# Substitutions in a nanobody directed at an ImmA/IrrE family metallo-endopeptidase

The site on this bacterial ImmA/IrrE family metallo-endopeptidase poses a problem of mixed chemistry. Its strands expose aliphatic and aromatic side chains beside a loop in which leucine, aspartate and arginine occur in succession, so a binder must accommodate nonpolar surface and both signs of charge in a small area.

Target sequence: MDPIRRPPDLLVSAKQFLAWDRFPDLAIQLIRLDRPVGYFFPQGNAHPTVLLFYTDDRVREALFLLFHEVGHYLDEDTPAGSADPDLEAEQRAWRTGKELLAEFCEKEGLPLEWLSAYEDFARASLETYREKMR

Starting nanobody (VHH) sequence: QVQLQESGGGLVQAGGSLRLSCAASGSISSDAFMGWYRQAPGKQREFVAISAGGSTAYAGSVKGRFTISRDNAKNTVYLQMNSLEPEDTAVYYCNVLQGGKGYWGQGTQVTVSA

All structures, and all judgments of how a substitution affects binding, are computed rather than measured. Numbering is sequential along each chain and follows no antibody scheme. Substitutions are in the binder, and each variant is compared with the parent sequence, the best design up to that point.

## F33D

Against the target, the F33D variant is predicted to perform far worse than the parent sequence. Binder F33, in CDR1, rests against target L33, R35, V37 and F53, whereas the aspartate variant cannot be placed reliably. A short carboxylate is probably a poor cover for this largely nonpolar patch, even with an arginine nearby.

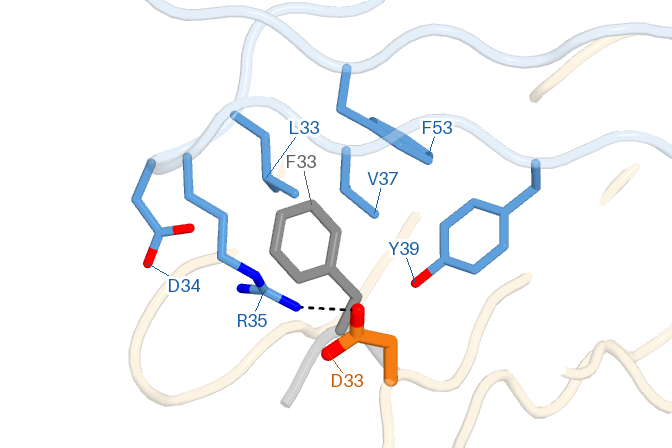
F33D, with the old side chain in gray, the new one in orange, and target L33, D34, R35, V37, Y39 and F53 in blue. The close-ups each come from a single predicted structure, whose polar contacts are dashed; only those that persist from model to model count as bonds in the text.

## F33E

For F33E, the prediction is that binding is sharply down. Again, no dependable model of the complex emerges. Glutamate's extra reach apparently does not compensate for replacing the ring with a charge.

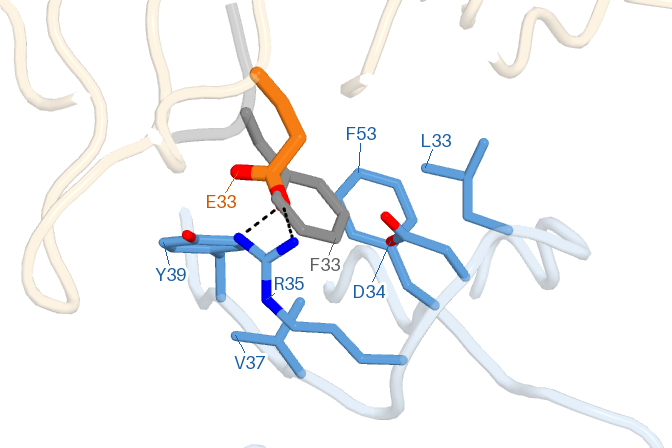
F33E beside target L33, D34, R35, V37, Y39 and F53.

## A52S

With A52S, affinity for the target is expected to increase greatly. Binder A52, in CDR2, contacts only target L33. Serine keeps that contact and adds hydrogen bonds to target D34 and R35, suggesting that a hydroxyl can engage the loop with little added bulk. A52S enters the parent sequence.

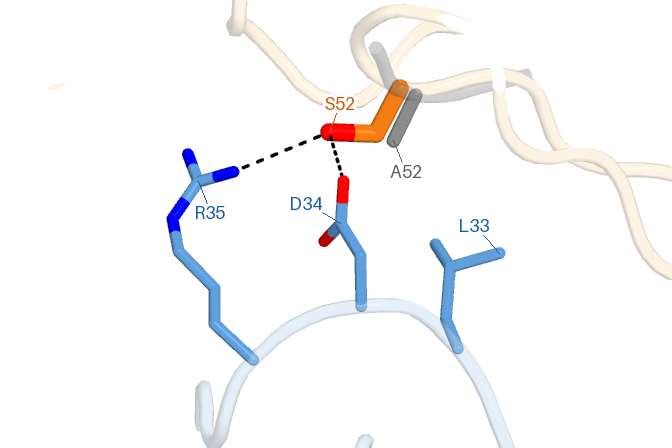
A52S beside target L33, D34 and R35.

## S52N

The modelling suggests that S52N weakens binding substantially. Asparagine still hydrogen-bonds to target D34, as binder S55 now does, but loses the bond to target R35 and the contact with target L33. The larger amide seems unable to reproduce serine's fit.

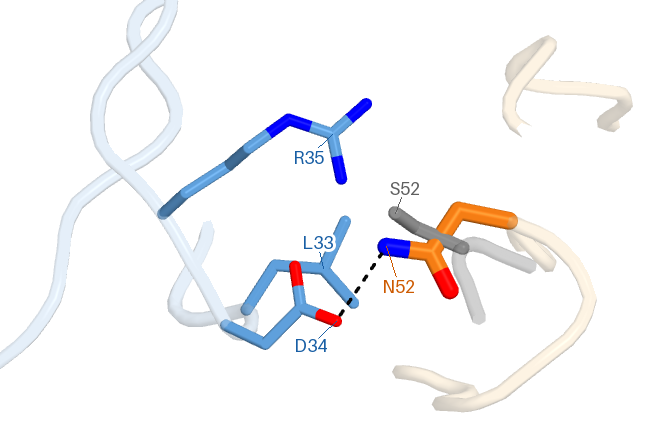
S52N with target L33, D34 and R35.

## S52R

The S52R variant is predicted to fare much worse than the parent sequence. Arginine forms a salt bridge with target D34, but approaches the like charge of target R35 and gives up serine's hydrogen bonds and contact with target L33. Backbone hydrogen bonds from binder D31 to target R35 and binder G99 to target K132 also disappear. Bulk and repulsion plausibly outweigh the ion pair.

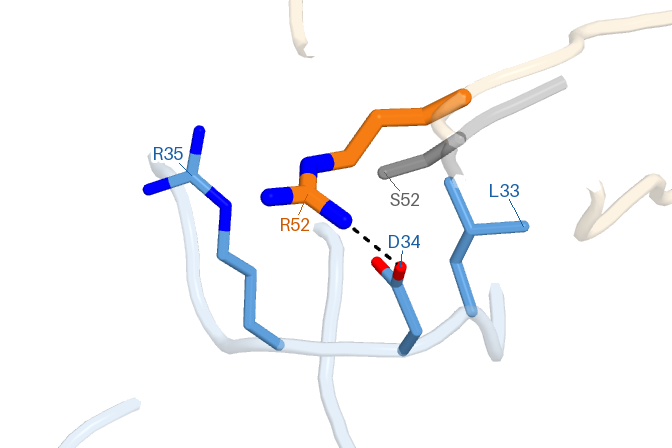
S52R near target L33, D34 and R35.

## F33P

The computed call for F33P is that binding is down. Proline only grazes target V37, leaving the rest of phenylalanine's patch uncovered. Binder R45 gains a backbone hydrogen bond to target Q43, but those from binder R45 and F47 to target Q29, and binder G99 to target K132, are lost. The aromatic ring may therefore help seat distant parts of the interface.

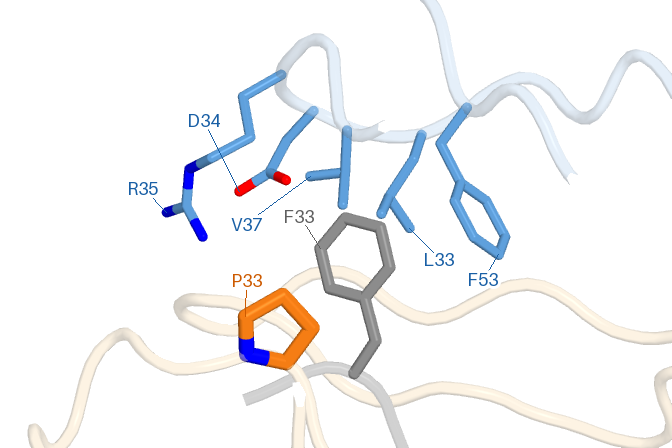
F33P among target L33, D34, R35, V37 and F53.

## G102V

With G102V, modelled affinity decreases steeply. Binder G102, in CDR3, lightly touches target Y39, while valine brushes target A83. Binder K63 gains contact with target P3, but binder S52 leaves target L33, and binder R45 and G99 lose their backbone hydrogen bonds to target Q29 and K132, respectively. These scattered changes suggest that a side chain here disturbs the loop or its seating.

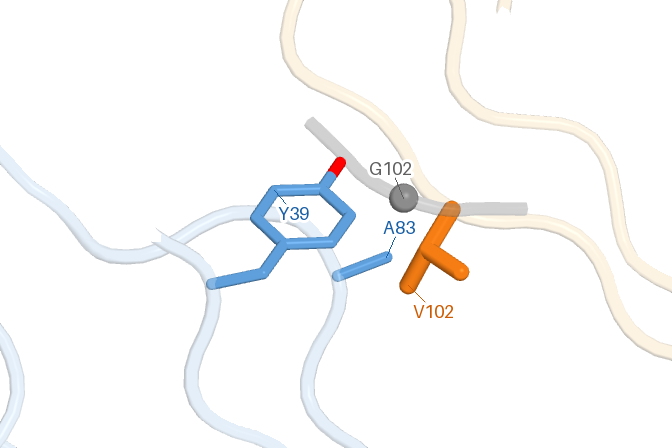
G102V with target Y39 and A83.

## F33Y

The expectation is that F33Y weakens binding. Tyrosine retains phenylalanine's contacts and adds hydrogen bonds to target D34 and R35. However, binder S52 loses contact with target L33, binder S55 loses contact with target D34, and the backbone bond from binder G99 to target K132 breaks. Accommodating the hydroxyl may cost more than its bonds return.

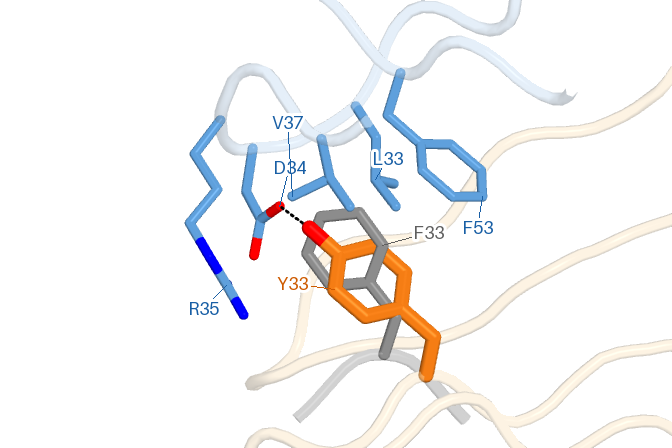
F33Y beside target L33, D34, R35, V37 and F53.

## L97F

Against the target, L97F is predicted to perform far worse than the parent sequence. Binder L97, in CDR3, lies against target Y39 and F53. With phenylalanine, the models settle on no trustworthy arrangement. A rigid ring may crowd this space, although there are no reliable contacts to confirm it.

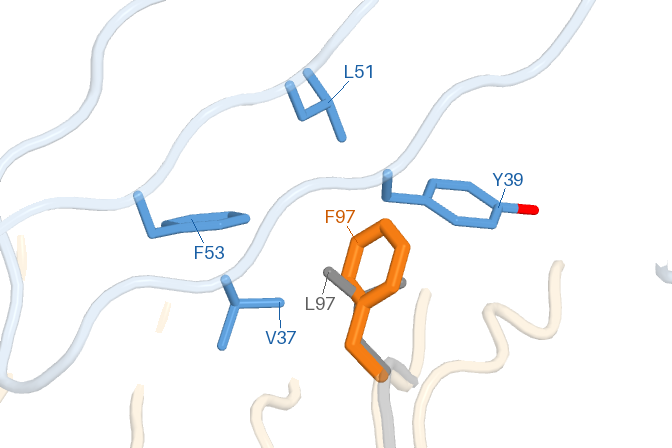
L97F laid onto the earlier design's pose, with target V37, Y39, L51 and F53.

## A57S

For A57S, the prediction is that binding is up. Binder A57, in CDR2, makes only glancing contact with target I31, R32 and L33. Serine hydrogen-bonds to the backbone of target R32, which appears to outweigh losing the backbone bond between binder G99 and target K132. The parent sequence becomes A52S/A57S.

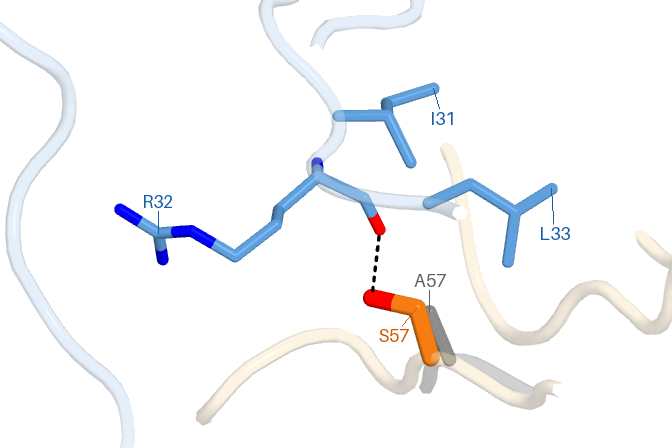
A57S alongside target I31, R32 and L33.

## F33Y

When F33Y is made in this parent sequence, affinity is expected to decrease greatly. Tyrosine again hydrogen-bonds to target D34 and R35, but the binder shifts, and the ring trades its packing against target R35 and V37 for D34. Binder L97 gains contact with target F41 as binder R45 loses it. Binder D31 loses its backbone bond to target R35, and binder S52 again leaves target L33. In both backgrounds, the hydroxyl seems to unsettle neighbouring contacts.

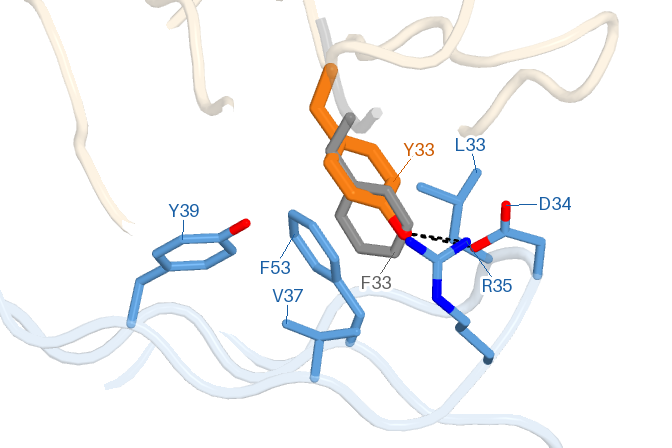
F33Y with target L33, D34, R35, V37, Y39 and F53.

## G102M

The modelling suggests that G102M weakens binding severely. Methionine gains contacts that glycine lacks, lying against target Y39 and L51 and making a backbone hydrogen bond to that tyrosine. Binder R45 also reaches target N45. Yet binder W104 loses its packing and hydrogen bond with target Y39, and binder F47 loses its backbone bond to target Q29. As with valine, added bulk appears to disrupt existing interactions.

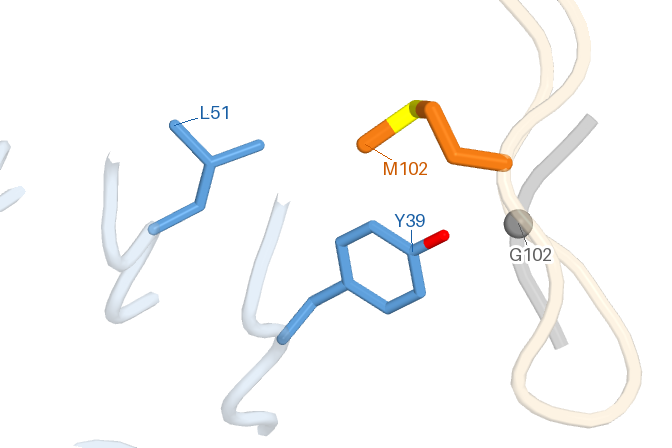
G102M near target Y39 and L51.

## F33R

The F33R variant is predicted to do much worse than the parent sequence. Arginine keeps contact with target L33, V37 and F53, forms a salt bridge with target D34 and hydrogen-bonds to the backbone of target R35. It also brings positive charge close to that target arginine, which loses its hydrogen bonds with binder D31 and S52. Target F41 exchanges binder R45 for binder L97. Repulsion and the cost of burying charge probably contribute.

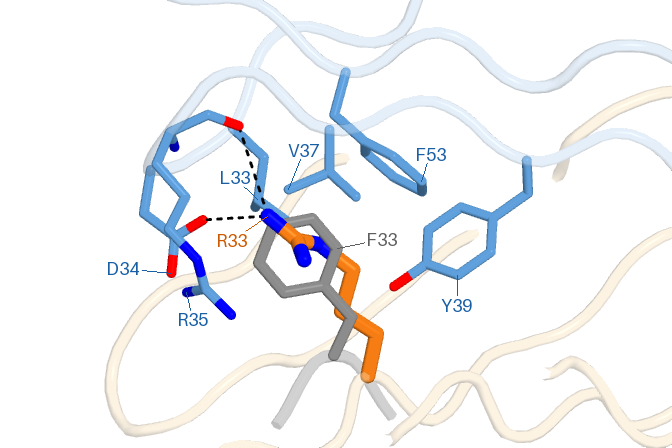
F33R among target L33, D34, R35, V37, Y39 and F53.

## I50Y

The computed call for I50Y is that binding is far down. Binder I50, in CDR2, spans target L33 and F53, whereas tyrosine contacts target I31 and F53. Binder Q44 gains a hydrogen bond to target H47, but binder R45 leaves target F41, and binder F47 and W104 lose their hydrogen bonds to target Q29 and Y39, respectively. The larger ring may push the framework out of position.

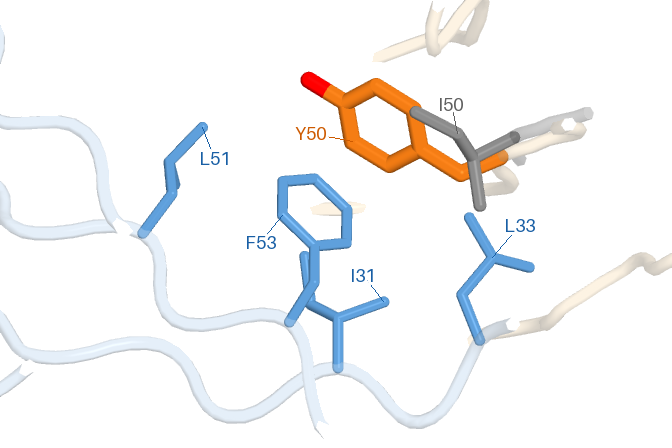
I50Y with target I31, L33, L51 and F53.

## T56W

With T56W, affinity is expected to stay about the same. Binder T56, in CDR2, skims target L33, and tryptophan adds only a slight touch of target M1. The position seems too peripheral for the indole to bury much surface, and the parent sequence keeps threonine.

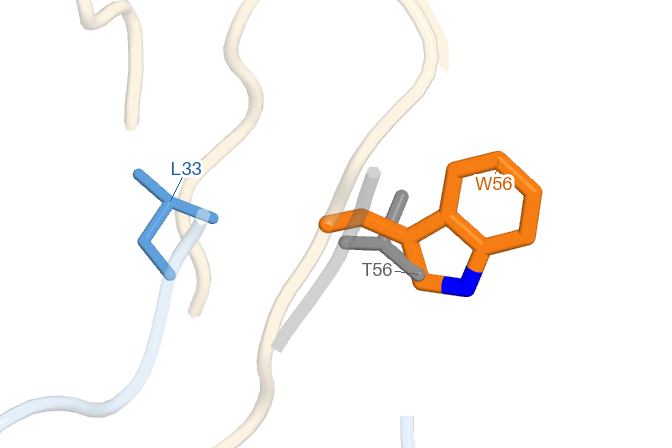
T56W beside target L33.

## S55Y

The prediction is that S55Y leaves binding essentially unchanged. Serine and tyrosine at this CDR2 position both rest against target D34, and the ring finds no further partner. The substitution is not carried forward.

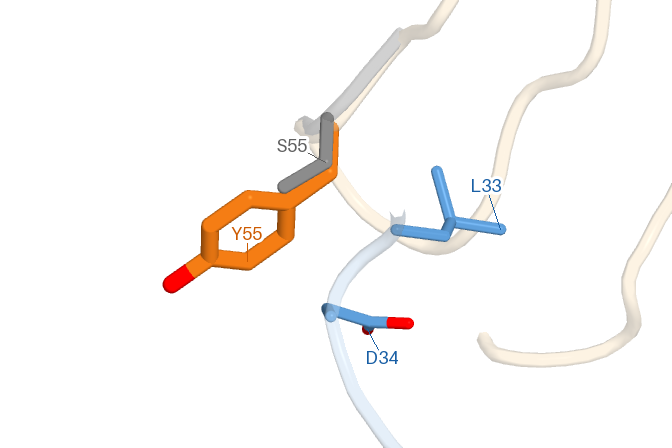
S55Y near target L33 and D34.

## Final design and site preferences

The best design is A52S/A57S, which is predicted to bind far better than the starting nanobody and has a confidently modelled interface.

Final sequence: QVQLQESGGGLVQAGGSLRLSCAASGSISSDAFMGWYRQAPGKQREFVAISSGGSTSYAGSVKGRFTISRDNAKNTVYLQMNSLEPEDTAVYYCNVLQGGKGYWGQGTQVTVSA

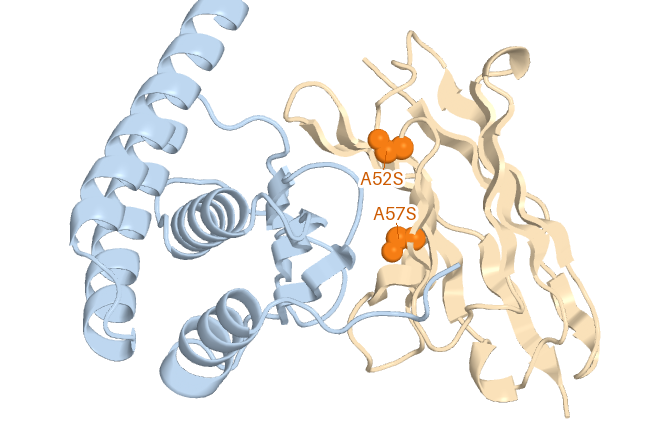
The final complex, with the target in pale blue, the binder in pale orange, and the A52S and A57S side chains as orange spheres.

The predictions favor a nonpolar core in which binder F33, I50 and L97 surround target F53 and extend to target L33, V37 and Y39. Phenylalanine is the best residue tried at binder position 33, while positions 50 and 97 prefer their branched aliphatic side chains to the aromatics tested. The framework extends this surface, with binder Y37 on target L51, binder W104 on target Y39 and F41, and binder R45 and F47 making backbone hydrogen bonds to target Q29. No variant tests these framework residues directly.

Beside the core, the predictions favor small hydroxyl side chains: binder S52 for target D34 and R35, and binder S57 for the backbone of target R32. Binder positions 55 and 56 tolerate the aromatics tried without benefit, and position 102 is best left as glycine.

In the binder, the models disfavor charge, proline or a ring hydroxyl at position 33, larger polar residues at 52, and added bulk at 50, 97 or 102. A new salt bridge or hydrogen bond is no assurance of better predicted binding, because it can come at the expense of the packing and backbone bonds already in place.